# Designing a minibinder for a radical SAM core domain

A binder for this site faces a chemical problem: the target's helices present greasy side chains right beside charged ones. Covering the first kind can favor association, while burying the second without a partner is costly. The target is a radical SAM core domain-containing protein from the Microgenomates group, and the binder has 88 residues. All structures and binding outcomes here come from computational prediction, not measurement.

Target sequence: MPVQSGSNRTLSRMNRGYTWQDYLQVVNQLRQKIPGVTLGTDIIVGFPGETERDFAATVALAKKVKWQVAFVARYSPRPGTASYRFYPDNVSAVVKKQRWQILENLINQPHLVHRPKVIK

Starting binder: PDLFAAAANFSPSERRFLEDLLRLFRRALRSGDDDFFDEDLLDALMAENGLTEEQFERVMSFFYAFLGRFFNGDGIDFEEFFEEFFNQ

Predicted starting complex, target first:
């Protein structure tokens, strides 16, 4: 069930016709009808103009929905798409990798490992 | 390696906000509690520390860069970093 972003600002810039609240409502209705259903999604990080606040909204939505798996893609400009025509690719590759890495660990590897203390 | 240098330029308000984030992340690592990513909590901490949106962006940029390196396995020992950061 693709969401793309948890930021309403980013969703609007992607020309999506829904908010994160609309998405969450669908998730909640689905889980009420099919208890225990596993959910996967698709997320884009580093869409042009994505701020830290926009990314924080995606992280927050991930914690609300608790997807079992996500395909997290770093935005890549592609000639012929609307986003390529209207927006410069202004999120650095370093920041895209950071955002990708954070979501991969929070969604696809959900157990934060408590590292044992070793002598040193 | 330049994490302490980057944080040295934060205002007292920005540093306090970063300290709050680091305490929350430490709790998440120790207990598995991940409420620290709650956007309403972030907004409350931002308001409590008196941050502007620009300051929020600066601190969150640093914090997400730190998390990215930590999760990438760049050899960051979080407990050691935490101890050193709070001793400055």
């Amino acid at each position: 069930m693709p969401v793309q972003s948890g930021s309403n600002r980013t969703l609007s810039r992607m020309n999506r016709g829904y908010t994160w609240q609309d998405y969450l409502q669908v998730v909640n209705q689905l889980r009420q009808k099919i208890p225990g259903v596993t959910l996967g999604t698709d997320i884009i990080v580093g869409f042009p103009g994505e701020t830290e606040r926009d990314f924080a909204a995606t992280v927050a939505l991930a914690k609300k929905v608790k997807w079992q798996v996500a395909f997290v893609a770093r935005y890549s400009p592609r000639p012929g798409t609307a986003s390529y025509r209207f927006y410069p690719d202004n999120v650095s590759a370093v920041v895209k990798k950071q955002r990708w890495q954070i979501l991969e660990n929070l969604i696809n590897q959900p157990h934060l490992v408590h590292r044992p203390k070793v002598i040193k | 390696p330049d994490l302490f240098a980057a944080a040295a330029n934060f205002s007292p308000s920005e540093r306090r906000f970063l300290e709050d984030l680091l305490r929350l992340f430490r709790r998440a690592l120790r207990s598995g509690d991940d409420d620290f990513f709650d956007e309403d909590l972030l907004d409350a901490l931002m308001a409590e520390n008196g941050l502007t949106e620009e300051q929020f962006e600066r601190v969150m940029s640093f914090f997400y860069a730190f998390l990215g390196r930590f999760f990438n396995g760049d050899g960051i020992d979080f407990e050691e970093f935490f101890e050193e950061f709070f001793n400055q």

Mutations always refer to the binder. Each candidate is made from, and compared with, the parent sequence, meaning the best design so far.

## The fourth helix and its neighbors

Problem: Is it true that the D33E, D35I, G68L candidate is predicted to bind more poorly than the parent sequence?

Solution: Yes, far more poorly, with no reliable docking. Binder loop residues Asp33 and Asp35 make no lasting contact, while Gly68, in helix 4, grazes target Gln98, Gln101 and Ile102. Leucine may be too bulky for that gap, though it is not tested alone.

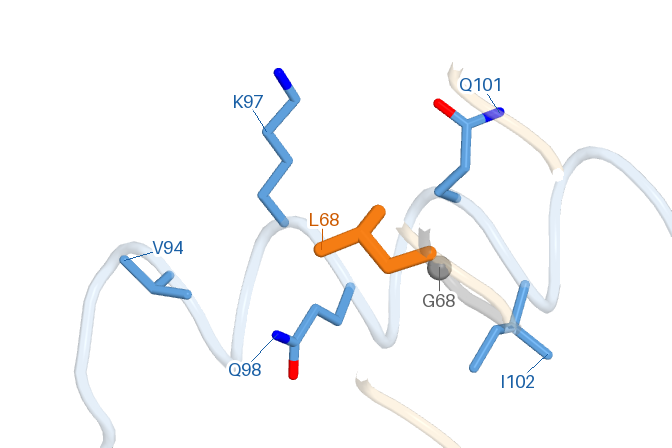
G68L is overlaid on the parent's pose near target Gln98, Gln101 and Ile102, with the old residue gray, the new one orange and the target blue. Only one of the repeated predictions is pictured each time, with dashes for its possible hydrogen bonds; the text counts only contacts that most of the models share.

Problem: Do L29I and F71M weaken or strengthen the modelled grip?

Solution: They weaken it. Position 29, in helix 2, only skims the target with either side chain. Binder Phe71 lies against target Gln101, Ile102 and Asn105. Methionine loses Gln101, and although binder Asn72 gains a hydrogen bond to that residue, a flexible chain may replace a flat ring poorly.

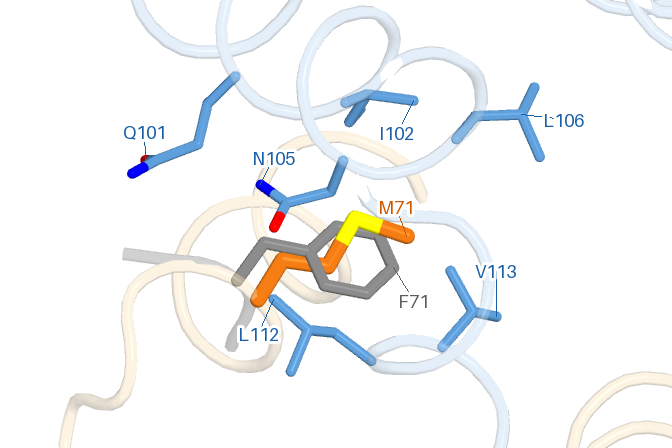
F71M is shown with target Gln101, Ile102 and Asn105.

## Around the target's alanines and Arg53

Problem: Do E39W and D43Q damage the predicted interface?

Solution: Yes, severely, leaving no dependable pose. In binder helix 3, Glu39 rests on target Ala57 and Ala60, and Asp43 forms a salt bridge with target Arg53. Tryptophan may crowd the alanines, and neutral glutamine cannot keep the charge pairing.

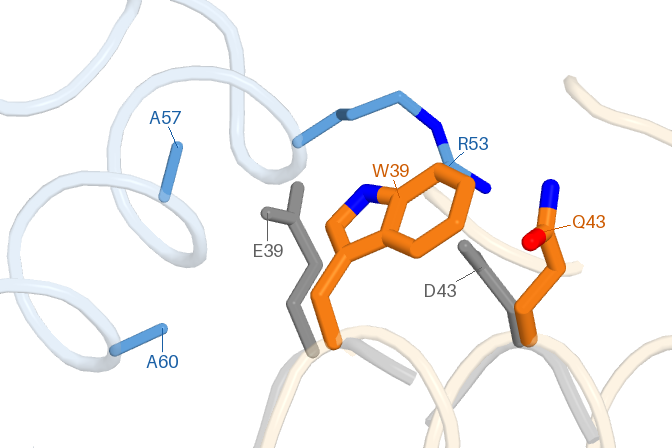
E39W and D43Q are overlaid on the parent's pose beside target Arg53, Ala57 and Ala60.

Problem: Do F37A, D43Q and Y64M leave predicted binding unchanged?

Solution: No, it falls sharply, and docking becomes uncertain. The binder's loop residue Phe37 covers target Val59, Lys63 and Leu106, while its Tyr64, in helix 4, covers target Glu52, Phe55, Ala56 and Ile102. Two rings and the Asp43 salt bridge go together, so their separate costs are unknown.

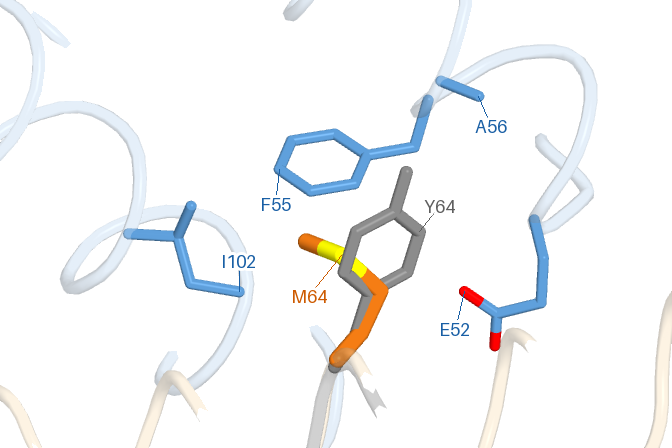
Y64M is overlaid on the parent's pose among target Glu52, Phe55, Ala56 and Ile102.

Problem: A colleague expects E57D with G68L to bind more poorly than the parent sequence. Does the prediction agree?

Solution: Yes, by a wide margin, and no trustworthy pose emerges. Binder Glu57, in helix 4, touches target Thr51 and Glu52 and hydrogen bonds to the backbone of Glu52 and Arg53. Aspartate, one carbon shorter, may not reach. Leucine at 68 is again a possible culprit.

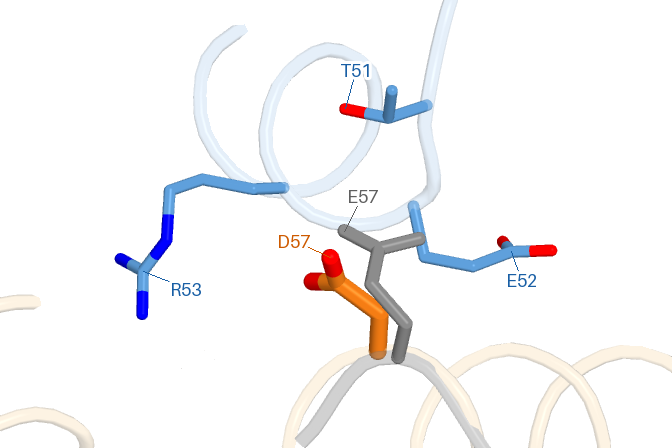
E57D is overlaid on the parent's pose next to target Thr51, Glu52 and Arg53.

Problem: Is the computed grip weaker or stronger with L29W and E39F?

Solution: Much weaker, without a convincing placement. Binder Leu29 only brushes target Leu112 and His114, and binder Glu39 faces target Ala57 and Ala60. A second aromatic at 39 suggests that rings fit badly there, although tryptophan at 29 could disturb the binder itself.

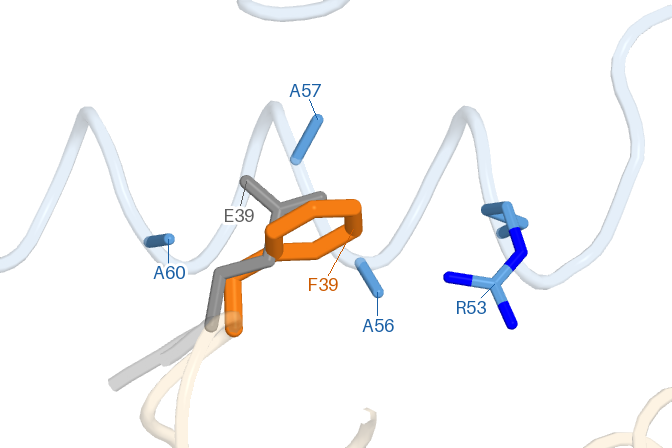
E39F is shown with target Ala56, Ala57 and Ala60.

Problem: Would E53K, E57A and E79K harm the modelled interface?

Solution: Yes, greatly, and the binder finds no settled position. Its Glu53, in helix 4, pairs with target Arg53, which lysine would repel. Alanine at 57 cannot make glutamate's hydrogen bonds to the target backbone. Binder Glu79, in helix 5, only grazes target Lys117, so it probably matters less.

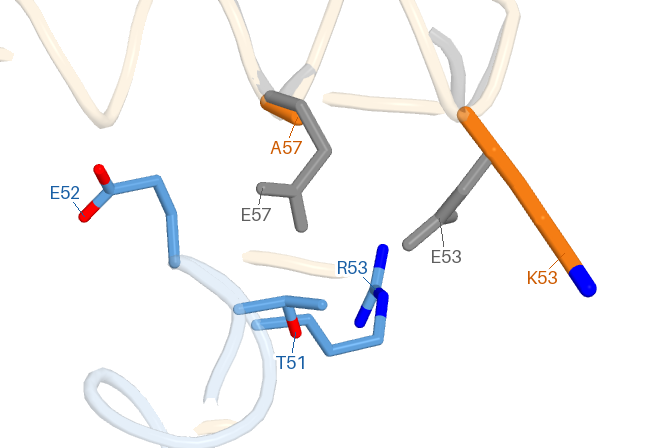
E57A and E53K are overlaid on the parent's pose near target Thr51, Glu52 and Arg53.

Problem: Does predicted binding stay the same with M60K, Y64M and F78D?

Solution: No, it drops steeply, with no credible complex. Binder Met60, in helix 4, leans on target Glu52. Lysine might pair with that acid, but could instead bury a charge just as position 64 loses its ring. Binder Phe78 has no steady target contact, so aspartate there may act through the fold.

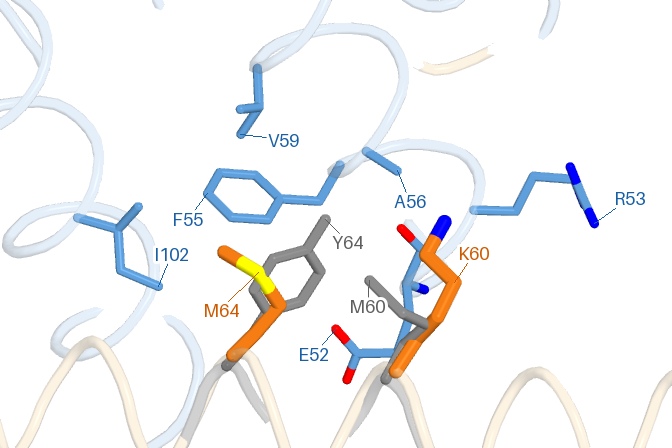
Y64M and M60K are overlaid on the parent's pose by target Glu52, Arg53, Phe55 and Ile102.

## The binder's loop and the helices after it

Problem: Is it true that the D34L, E39M candidate is predicted to bind more poorly than the parent sequence?

Solution: No, it is predicted to bind more strongly and becomes the parent sequence. In the binder's loop, Asp34 forms a salt bridge with target Lys63, whereas Leu34 settles on target Leu106 and Val113. Binder Met39 keeps target Ala57 and Ala60 and adds Ala56.

Both mutations put nonpolar chains on nonpolar surface. Together they apparently outweigh the lost salt bridge and two lost contacts, binder Phe37 with target Lys63 and binder Phe71 with target Gln101.

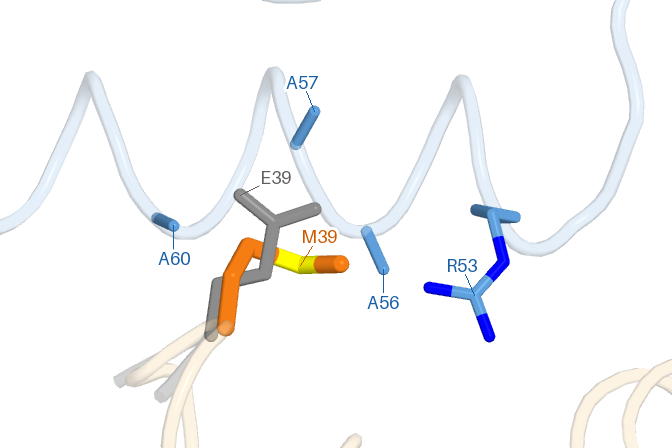
E39M is shown with target Ala56, Ala57 and Ala60.

Problem: Do L34D and F71E loosen or tighten the modelled grip?

Solution: They loosen it. Back at aspartate, binder position 34 leaves target Leu106 and Val113 and only skims Lys63. Binder Glu71 hydrogen bonds to target Asn105 but gives up the ring's contacts with Ile102 and Leu112. One polar bond seems poor payment for two uncovered hydrophobic patches.

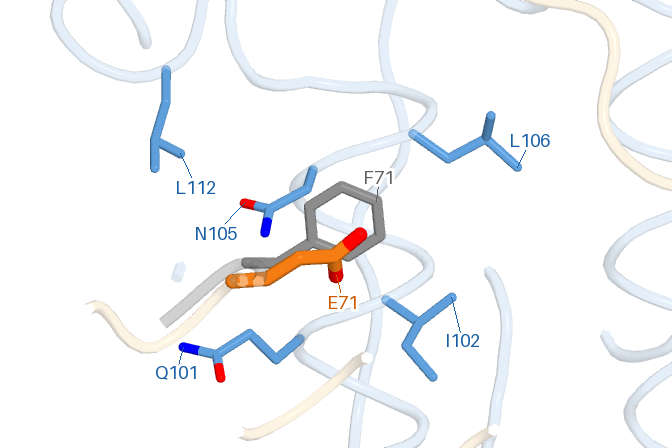
F71E is shown with target Ile102, Asn105 and Leu112.

Problem: Do F56Y and F71L damage the predicted interface?

Solution: Yes, badly, and no reliable docking remains. Binder Phe56, in helix 4, lies against target Arg53, where tyrosine's hydroxyl may not fit. Leucine at 71 stays greasy but may not span target Ile102, Asn105 and Leu112. The old contacts alone hardly explain so large an effect.

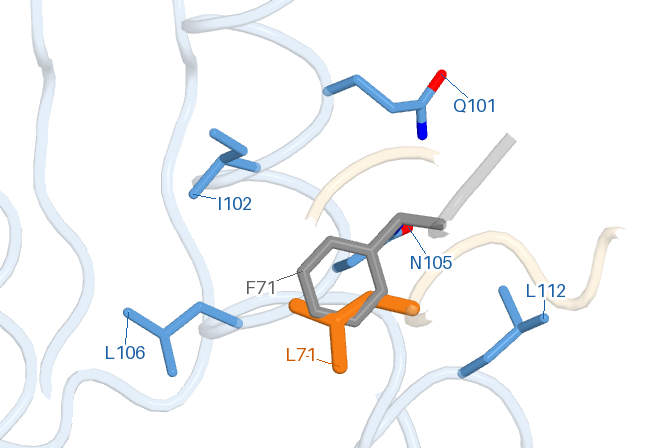
F71L is shown with target Ile102, Asn105 and Leu112.

Problem: Do D33E, D35I and Y64F leave predicted binding unchanged?

Solution: No, it rises, and all three carry forward into the parent sequence. Binder Asp35 only grazes target Lys63, but Ile35 nestles against Val59, Ala62, Lys63 and Leu106 and makes a backbone hydrogen bond to Lys63. Binder Phe64 keeps tyrosine's partners, and Glu33 still has no lasting contact. Elsewhere, binder Phe37 gains target Ala56 and Ala60, and a close approach of like charges, binder Glu57 and target Glu52, disappears.

Ile35 is the likeliest contributor, though it is not isolated. Since D33E and D35I also appear in the first candidate, suspicion there falls further on G68L.

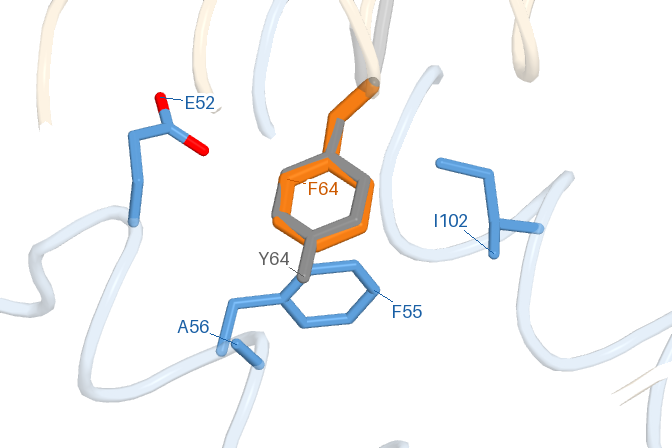
Y64F is shown among target Glu52, Phe55, Ala56 and Ile102.

Problem: A colleague expects M39E, L42F and G68Q to weaken binding. Does the prediction agree?

Solution: Yes, the loss is large and the pose unresolved. Binder Met39, which covers target Ala56, Ala57 and Ala60, reverts to a charged residue. Binder Leu42, in helix 3, skims target Ala56, and binder Gly68 skims target Gln98, Gln101 and Ile102. Both grow, so crowding is plausible, especially as the starting design docks with Glu39.

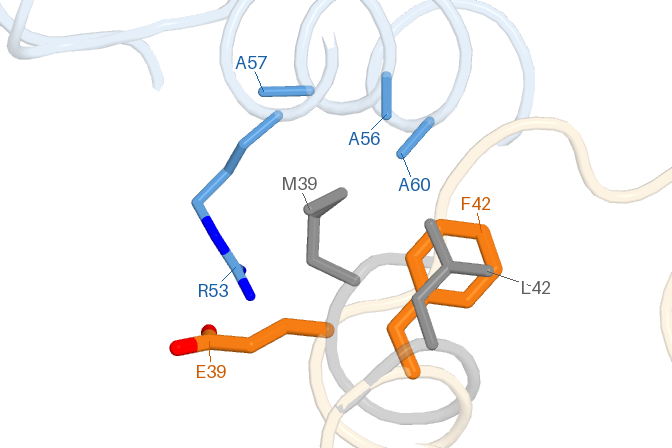
M39E and L42F are overlaid on the parent's pose beside target Ala56, Ala57 and Ala60.

## Helix 4 and the edges of the site

Problem: Is the computed grip weaker or stronger with F64M, A65Q and F71Y?

Solution: Weaker. Binder Met64 keeps target Phe55, Ala56 and Ile102 but loses Glu52. Binder Tyr71 keeps target Asn105 and Leu106 but loses Ile102 and Val113, perhaps because its hydroxyl displaces the ring. Position 65 only brushes target Gln98 either way. The binder's loop also slips: Leu34 leaves target Leu106, and Ile35 loses its backbone hydrogen bond.

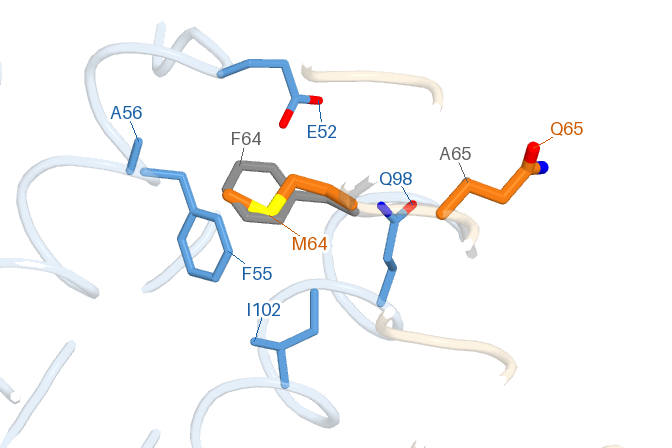
F64M and A65Q are shown with target Glu52, Phe55, Gln98 and Ile102.

Problem: Would I35D, F56Y and E79M harm the modelled interface?

Solution: Yes, greatly. Binder Asp35 abandons isoleucine's pocket and merely grazes target Lys63, while Tyr56 still rests on target Arg53 and position 79 stays out of steady contact. Binder Leu34 and Asn72 gain hydrogen bonds to target Lys63 and Gln101, respectively, but binder Glu57 again nears the like charge of target Glu52. The emptied pocket is the most evident cause.

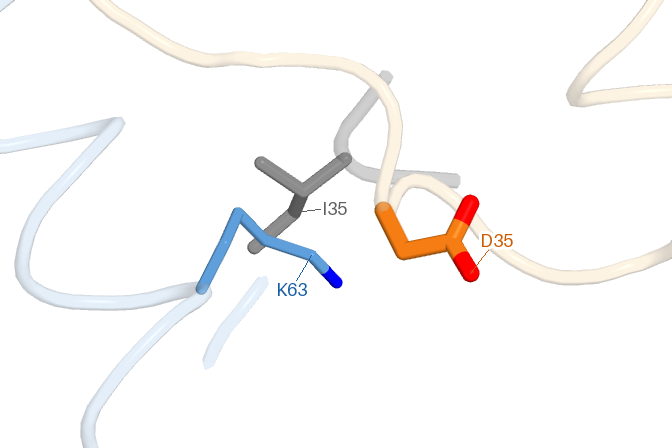
I35D is shown near target Lys63, with the old binder laid onto the new pose.

Problem: Does predicted binding stay the same with D20E, I35L and F71Q?

Solution: No, it declines. Binder Leu35 keeps target Ala62, Lys63 and Leu106 but loses Val59 and the backbone hydrogen bond, suggesting that branching matters. Polar Gln71 retains only target Asn105, shedding Ile102, Leu106 and Val113. Binder Phe64 also loses target Glu52. Position 20, in helix 2, has no lasting contact before or after.

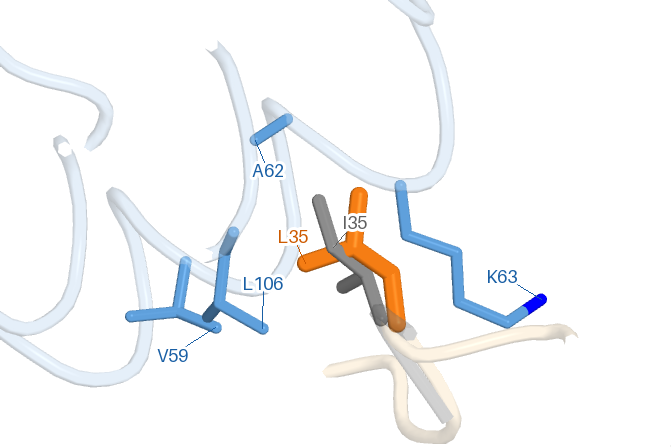
I35L is shown with target Val59, Ala62, Lys63 and Leu106.

Problem: Is it true that the F70H, D77E candidate is predicted to bind more poorly than the parent sequence?

Solution: Yes. Binder Phe70, in helix 4, and Asp77, in a loop, only brush target Val113 and Lys117, respectively, and neither replacement keeps steady contact. Such faint contacts explain little. The effect may be indirect, since binder Leu34 loses target Leu106 and binder Ile35 loses its backbone hydrogen bond.

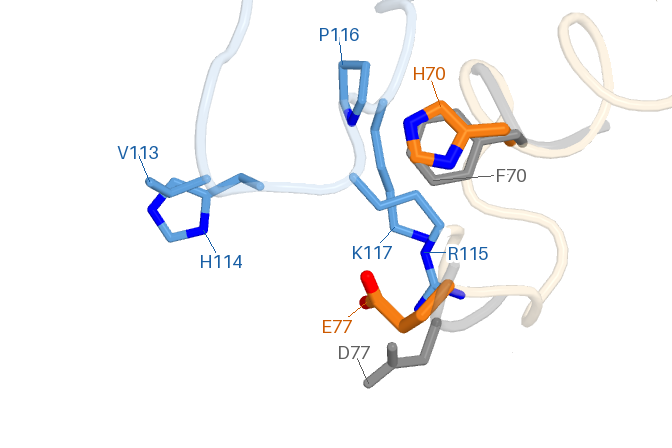
F70H and D77E are shown near target Val113, His114 and Lys117.

Problem: Do F37L and F71Q weaken or strengthen the modelled grip?

Solution: They weaken it greatly, and the binder shifts. Its residue 37 moves from target Ala56, Val59 and Ala60 to Tyr23, Val26 and Val27. Its Gln71 leaves the patch around target Ile102, touching target Ile34 and hydrogen bonding to the backbone of target Pro35. Binder Leu34, Ile35 and Phe64 lose contacts too. The two rings probably help hold the original placement.

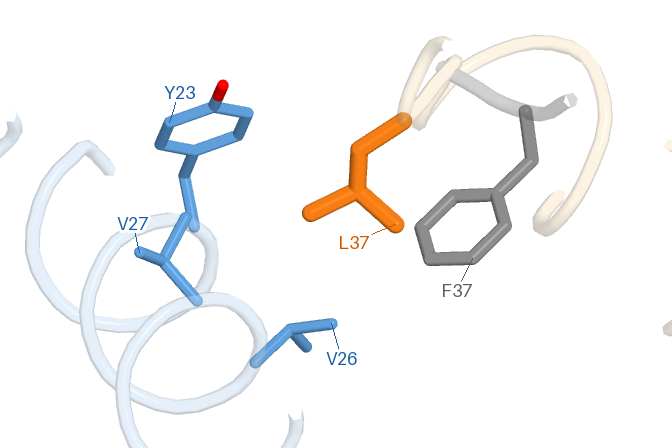
F37L is shown with target Tyr23, Val26 and Val27, with the old binder laid onto the new pose.

## What this target wants

The best design carries D33E, D34L, D35I, E39M and Y64F. It is predicted to bind far better than the starting binder, with a confidently modelled interface.

Final binder: PDLFAAAANFSPSERRFLEDLLRLFRRALRSGELIFFDMDLLDALMAENGLTEEQFERVMSFFFAFLGRFFNGDGIDFEEFFEEFFNQ

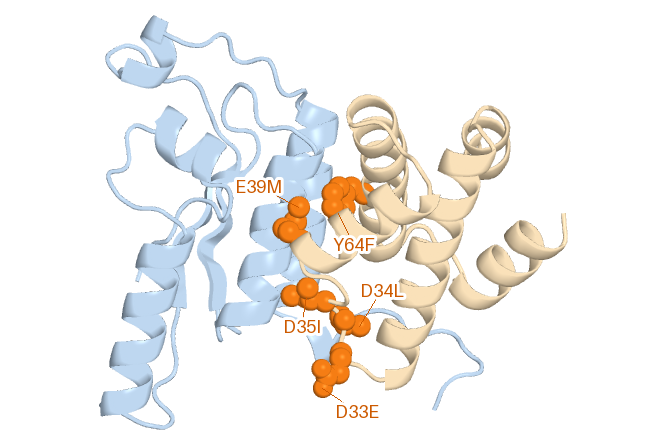
The final complex has the target pale blue, the binder pale orange and side chains that differ from the start as orange spheres.

The predictions favor broad nonpolar coverage. On the binder, that means leucine at 34 against target Leu106, Pro110 and Val113, isoleucine at 35 against Val59, Ala62, Lys63 and Leu106, and flexible methionine at 39 over the alanines. Phenylalanine suits binder positions 37, 64 and 71, which cover the surface from target Phe55 to Val113.

They also favor keeping the binder's acids at 43 and 53, and its Phe56, beside target Arg53, with a full-length glutamate at 57 to reach the target backbone.

They disfavor aspartate at binder positions 34 and 35, rings at 39, larger residues in place of Gly68, and every tested replacement for Phe71. Because mutations always come in groups, these preferences are inferences about individual positions.